The binder covered a patch of helices and loops on a Clp R domain-containing protein from Mycolicibacterium, where nonpolar side chains lay among polar groups, arginines and exposed backbone. All structures and binding effects described here were computed, and none was measured.

Target sequence: MIAGAPIPEGDLSAARTAQALASLNKPAKQALSAAHSAAYRYGSDFLGSAHLLVGLLADPAHPVTAALDERDSGSLVVTQLYESRYGAQTRTPPRIIHLPYSIHARAIVINAACHARAQATSVRRVHLWWATTRATGSIAARLLAELGQLEFLRDQLLPVVGAPASPTAPS

Starting binder, an 80-residue minibinder: MSEKAYKVFKELYEESQKLPPEKREFGERIFEKYLKNGGKVSERAVKFVKLIIKELPKMGRDELIEAENSIDELLKESKN

Co-folded model of the target and the binder:
């Protein structure tokens, strides 16, 4: 059951977003780079929750991505659904070099950082996934729900692969 | 009906009226939903709408969709 808007404790300021982004480990930074690439390809003026989702799906070796691929809900399927529901975008690059994060994208990265801090770790892709599945109202959460995957990820997979007592879980 | 909540949702409506049609219609829909919910909203809903007021002039289409989705969920939460 998803409840409420994805408003973390505290504000969604640019400074707090920047702090969250600075705490990303290398694989999480690569996921965000892929998210930026997706936003650019869609000609977006903002990095949004759907672009974050596409970025998180970029590495087929990540356990979450692999699980979704096994369930016919991988990157291509998510991308096709996004375009079907929210329209094709031009692929004109935005005129700004650094895309601002949308409200829900800021909430996702900040919530992921809070979750990682509670575990005394850097922000990993599993934390970004954890926050994405709790981002009520986001297009990312809606896409996962339409594919029938939101509850599986939130309630079954992520509690296992994101568990803090698993020191061999690198991502 | 909380006076704090009413003031915030009314402010969203009023600020939206200064903006282009898509955002104006967004503000109108949100205020109507608030009133149809009997003015019952959580503190989380009030905090979210305060953020929307601040961001609204710069929000794109996807962000308006996401914001309305979140408000719908917050209003549904408040009915219980």
């Amino acid at each position: 059951m998803i409840a409420g808007a994805p408003i973390p404790e505290g504000d969604l300021s640019a400074a707090r977003t920047a702090q969250a982004l600075a705490s990303l480990n290398k694989p999480a930074k690569q996921a965000l780079s892929a998210a930026h690439s997706a936003a650019y390809r869609y000609g977006s003026d903002f990095l949004g929750s759907a672009h974050l989702l596409v970025g998180l799906l970029a590495d087929p070796a990540h356990p979450v991505t692999a699980a979704l691929d096994e369930r016919d809900s991988g990157s291509l399927v998510v991308t096709q659904l996004y375009e079907s529901r929210y329209g094709a975008q031009t692929r004109t690059p935005p005129r700004i070099i650094h895309l601002p994060y949308s409200i829900h994208a800021r909430a996702i990265v900040i919530n992921a950082a809070c979750h990682a801090r509670a575990q005394a770790t850097s922000v990993r892709r599993v934390h970004l996934w954890w926050a994405t599945t709790r981002a009520t109202g986001s297009i990312a959460a809606r896409l996962l729900a339409e594919l029938g995957q939101l509850e599986f990820l939130r309630d079954q997979l992520l509690p296992v692969v994101g568990a803090p007592a698993s020191p061999t879980a690198p991502s | 009906m909380s006076e704090k909540a009413y003031k915030v949702f009314k402010e969203l409506y009023e600020e939206s009226q200064k903006l282009p049609p898509e955002k104006r219609e967004f503000g109108e829909r949100i205020f109507e939903k608030y009133l149809k919910n009997g003015g019952k909203v959580s503190e989380r809903a009030v905090k979210f709408v305060k953020l929307i007021i601040k961001e609204l002039p710069k929000m794109g289409r996807d962000e308006l969709i996401e914001a309305e989705n979140s408000i719908d969920e917050l209003l549904k939460e408040s009915k219980n």

The binder met this surface mainly through helices 3 and 4. Each variant was built from, and compared with, the best design up to that point, called the working design.

Following F48L and L51F, the binder was predicted to bind far less tightly. In helix 3, F48 had rested against target I7 and H104, and L51 against target L12. The variant could not be placed reliably on the target. Exchanging a ring and a branched chain kept both positions nonpolar, which suggested that shape also mattered.

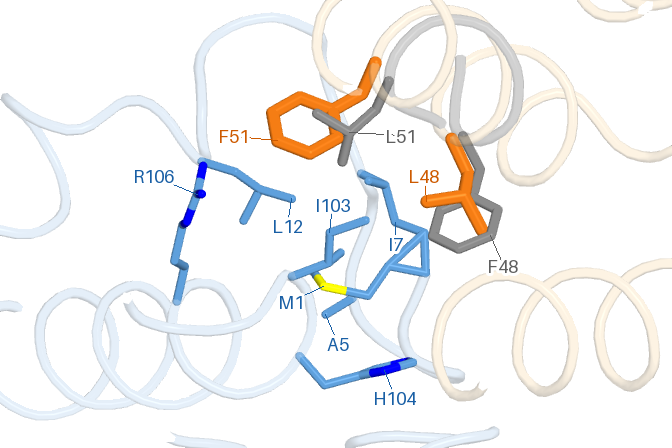
F48L and L51F near target I7, L12 and H104, with old side chains gray, new ones orange and target residues blue. Throughout, dashed lines are the polar contacts of just the one model drawn; a bond that most other predictions lack is treated as absent in the text.

For the R44F, K47H and A67L variant, predicted binding strength shrank sharply. R44 in helix 3 had touched target G4 and hydrogen-bonded to the backbone of target A5, a bond that a phenylalanine side chain cannot make. K47 had no lasting contact, while A67 in helix 4 grazed target H104 and may have had little room to grow. No dependable complex emerged to separate these effects.

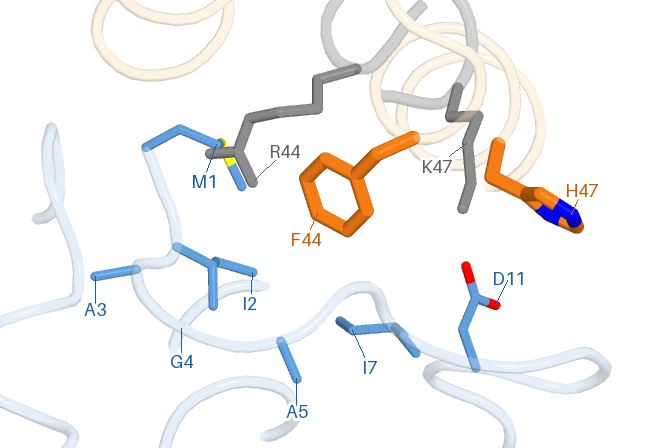
R44F and K47H near target G4, A5 and I7.

The L51H and L74S change hurt predicted binding. Binder position 51 shifted from target L12 to I103, and position 74, in helix 4, from target A5 to I7. Binder R44, F48 and S70 gained contacts with target I7, P8 and the P6 backbone, respectively. These apparently did not offset putting polar side chains against nonpolar ones.

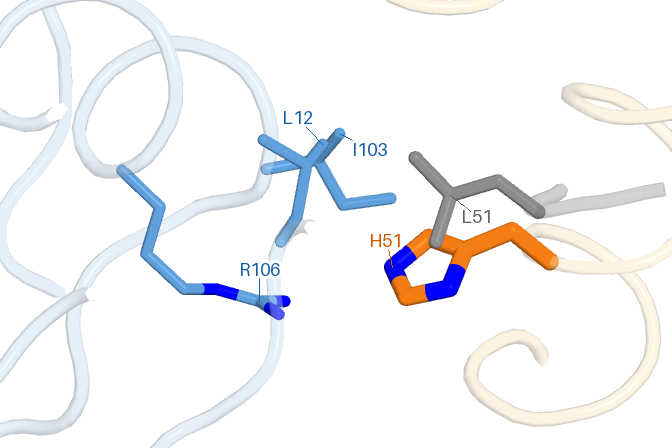
L51H near target L12, I103 and R106.

With I52A and E63K, the binder was expected to hold the target much more weakly. I52 in helix 3 had only brushed target I103, whereas E63 in helix 4 had lain against target F46 and S102 and hydrogen-bonded to the I103 backbone. The binding geometry became uncertain. Lysine cannot accept a hydrogen bond as glutamate does, though shortening I52 may also have contributed.

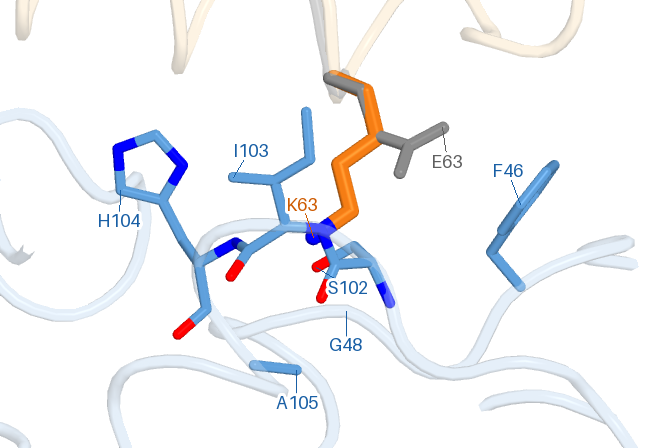
E63K, laid onto the earlier pose, near target F46, S102 and I103.

For the K47Y, E66I and N69D variant, computed binding strength fell steeply. In helix 4, E66 had hydrogen-bonded to target S49 and the I139 backbone while nestling among H104, S138 and I139. Binder N69 had bonded to the backbone of target G137, and K47 had no stable partner. The variant found no convincing placement, plausibly because isoleucine cannot make the bonds of E66 and aspartate lacks the hydrogen-bond donor of N69.

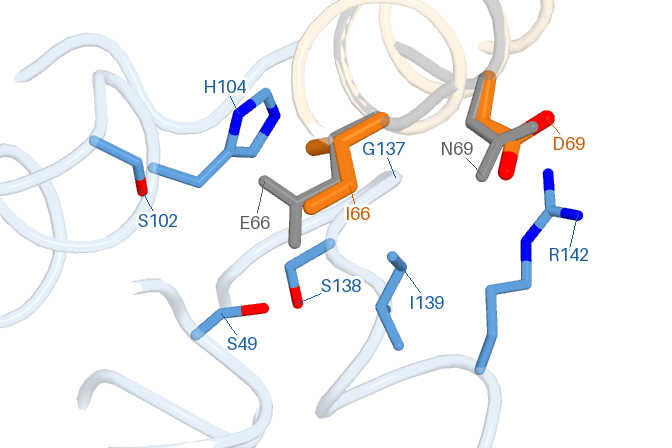
E66I and N69D, laid onto the earlier pose, near target S49, G137 and I139.

The E66D, A67G and S70I change badly hurt predicted binding. S70 in helix 4 had hydrogen-bonded to target H104 and the T136 backbone, which an isoleucine side chain cannot do. Aspartate kept the charge of E66 but had less reach, and glycine tends to loosen helices. Without a trustworthy pose, any of these remained a possible cause.

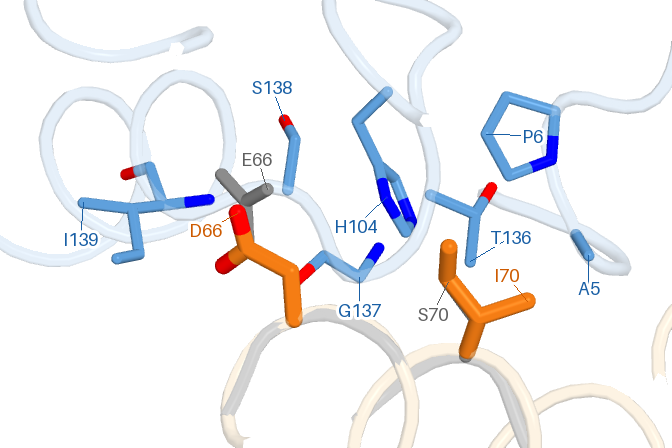
E66D and S70I, laid onto the earlier pose, near target H104, T136 and I139.

Following D62E and L74F, the binder was predicted to bind more tightly. E62 in helix 4 kept the aspartate's hydrogen bond to target Y82 and its contact with I139, and now also leaned against Y82. Binder F74 lost the leucine's contact with target A5. The longer acid may have fitted better, but the swaps were not tested separately. Both entered the working design.

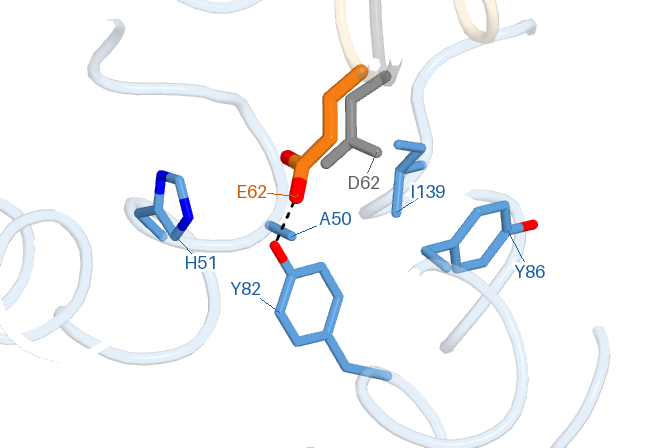
D62E near target Y82, Y86 and I139.

For the S70Q and E73Q variant, modelled binding strength dropped greatly. S70 had hydrogen-bonded to target H104, and E73, also in helix 4, had formed a salt bridge with target R142. The complex was no longer well defined. Glutamine may have been too long for the serine's place, and it removed the charge that paired with the arginine.

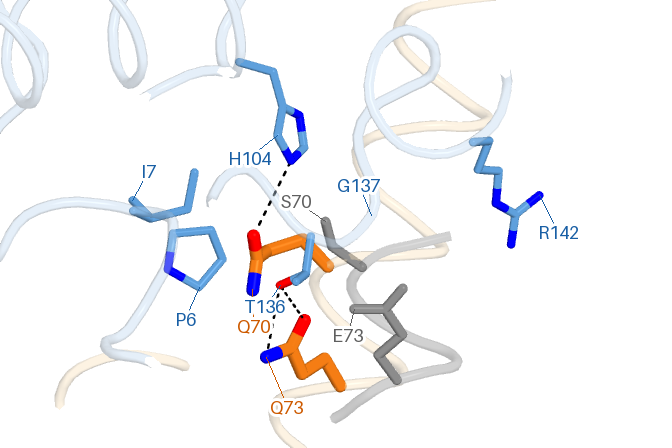
S70Q and E73Q near target H104, T136 and R142.

The K47R, E55N and I65L change strongly impaired predicted binding. E55 in helix 3 had lain against target I103 and formed a salt bridge with R106, while binder K47 and I65 only skimmed target E9 and Y86, respectively. No reliable pose was obtained. The shorter, uncharged asparagine was the likeliest cause, since the other swaps were conservative.

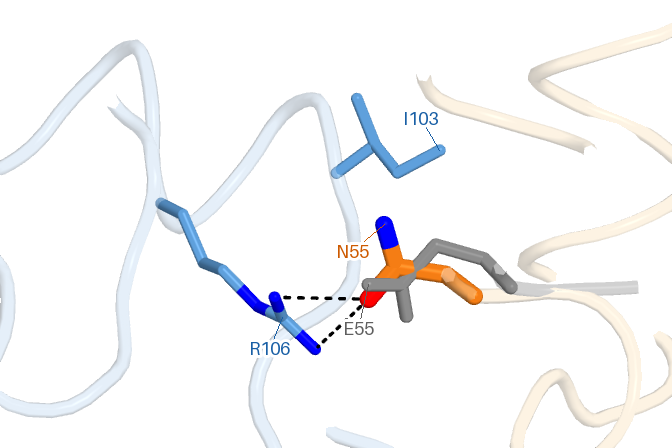
E55N near target I103 and R106.

After E62M, E66H and E73T, the binder was expected to bind far less tightly. These helix 4 glutamates had engaged target Y82, target S49 and the I139 backbone, and target R142, respectively. The variant's position on the target was unresolved, perhaps because none of the replacements offered a carboxylate to those partners.

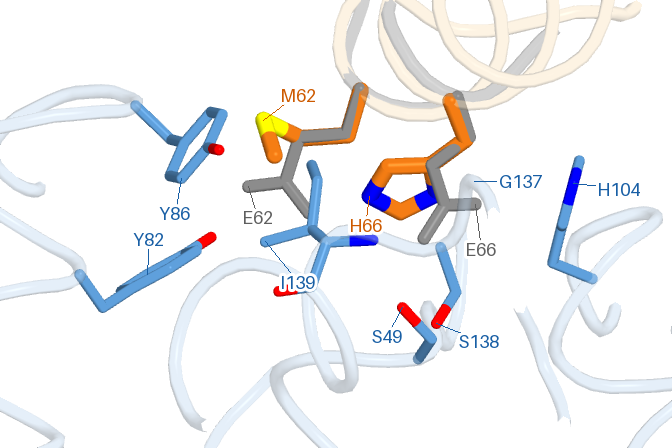
E62M and E66H, laid onto the earlier pose, near target S49, Y82 and I139.

For the N37L, R44S and K58T variant, predicted binding strength declined substantially. Position 37 in helix 2 stayed clear of the target. In helix 3, R44 and K58 had made glancing contact with target I2 and F46, respectively, and their replacements made none that lasted. Binder F48 lost its contact with target H104, while S70 regained a bond to the target T136 backbone. These modest shifts did not readily explain so large a loss.

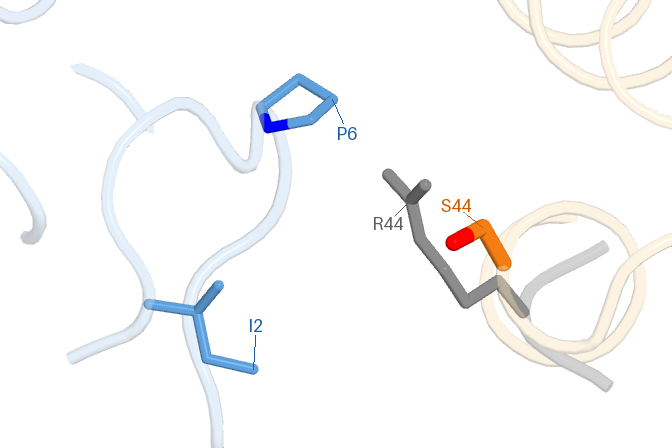
R44S near target I2 and P6.

The V41P and F48Q change was very harmful to computed binding. V41, in a binder loop, had no persistent target contact, but F48 had sat against target I7 and H104. The variant could not be docked with confidence. Glutamine removed the aromatic surface, as leucine had earlier, although proline may also have distorted the loop.

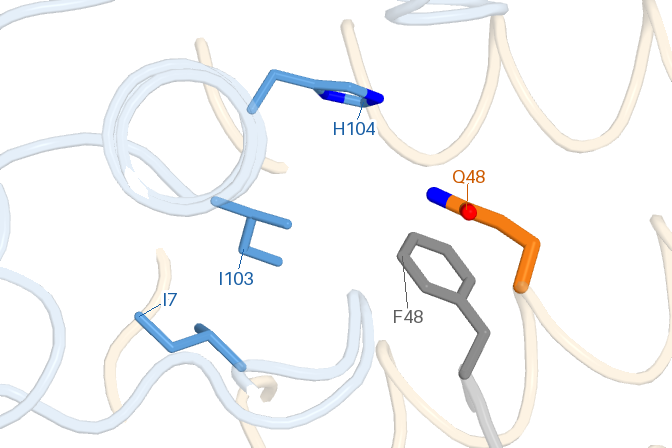
F48Q near target I7, I103 and H104.

Following S16A, R44K and K58R, the binder was predicted to grip the target more tightly. Position 16 in helix 1 remained off the interface. The faint contact of binder position 44 moved from target I2 to E9, and that of position 58 from target F46 to P100, while binder L51 gained contact with target I103. Alanine favors helices, and the other swaps preserved positive charge, but the contacts did not single out a cause. All were carried into the working design.

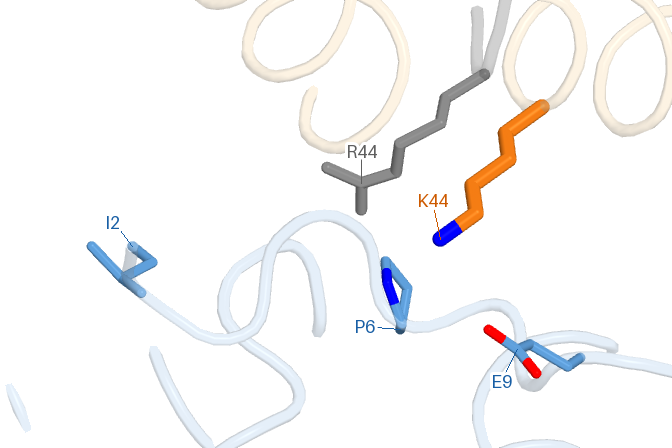
R44K near target I2, P6 and E9.

For the G60A, E66R and A67I variant, expected binding strength shrank greatly. The binder adopted a different pose, with R66 against target S33 and H36 and I67 against target Y40 and I97. Binder loop position 60 lost its light touch on target F46. A long, positive arginine probably could not use the site where E66 had bonded to target S49 and I139.

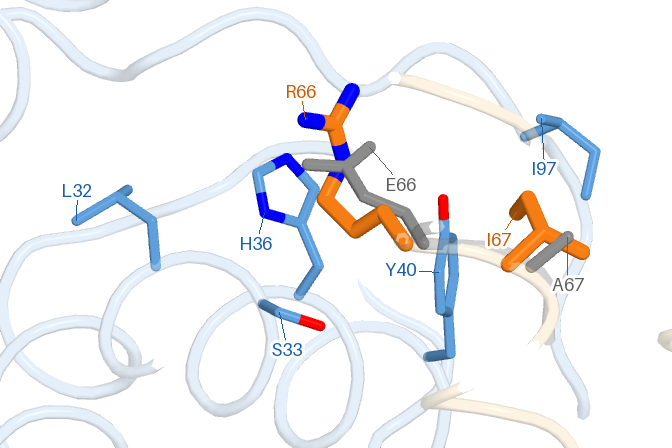
E66R and A67I, with the old binder laid onto the new pose, near target S33, H36, Y40 and I97.

The N69L, E73Q and F74M change severely weakened predicted binding. L69 stayed against target G137 and R142 but lost the asparagine's bond to the G137 backbone. Q73 still touched target T136 but gave up the glutamate's hydrogen bonds to T136 and the G137 backbone and its salt bridge with R142. Binder position 74 remained without a firm contact. A restored bond from binder E63 to the target I103 backbone apparently could not compensate for these polar losses.

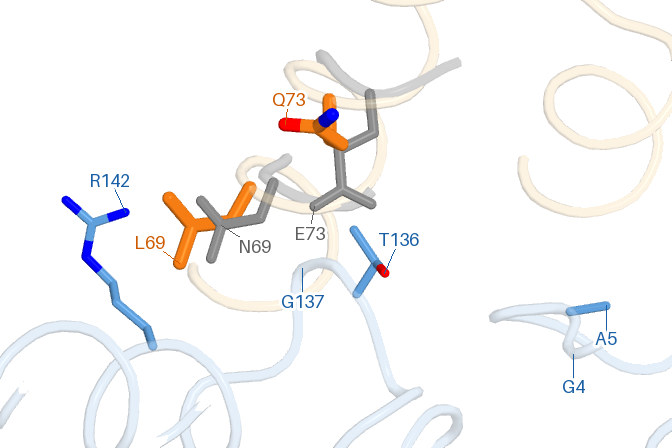
N69L and E73Q near target T136, G137 and R142.

The best design overall carried S16A, R44K, K58R, D62E and L74F. It was predicted to bind far better than the starting binder, with a confidently modelled interface.

Final binder: MSEKAYKVFKELYEEAQKLPPEKREFGERIFEKYLKNGGKVSEKAVKFVKLIIKELPRMGREELIEAENSIDEFLKESKN

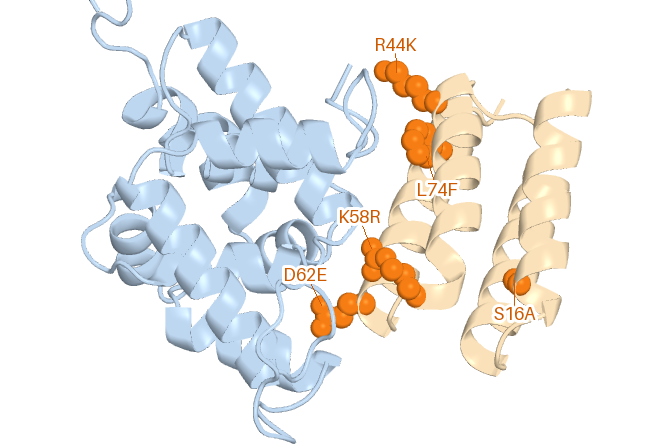
The final complex, with the target pale blue, the binder pale orange and side chains that differ from the start as orange spheres.

Because swaps came in groups, the preference at each position remained an inference. On helix 3, the predictions favored an aromatic F48 against target I7 and H104, an aliphatic L51 against L12 and I103, and an acidic E55 opposite R106. On helix 4, they favored glutamates at position 62 for target Y82, 63 for F46 and S102, 66 for S49 and the I139 backbone, and 73 for T136, G137 and R142. Between these, a nonpolar I65 met target Y86 and I139, the amide of N69 bonded to the G137 backbone, and a small hydroxyl at S70 served H104. The predictions tolerated exchanging lysine and arginine at binder positions 44 and 58, but argued against neutralizing or reversing the interface acids, shortening E66, enlarging S70 or removing the ring of F48.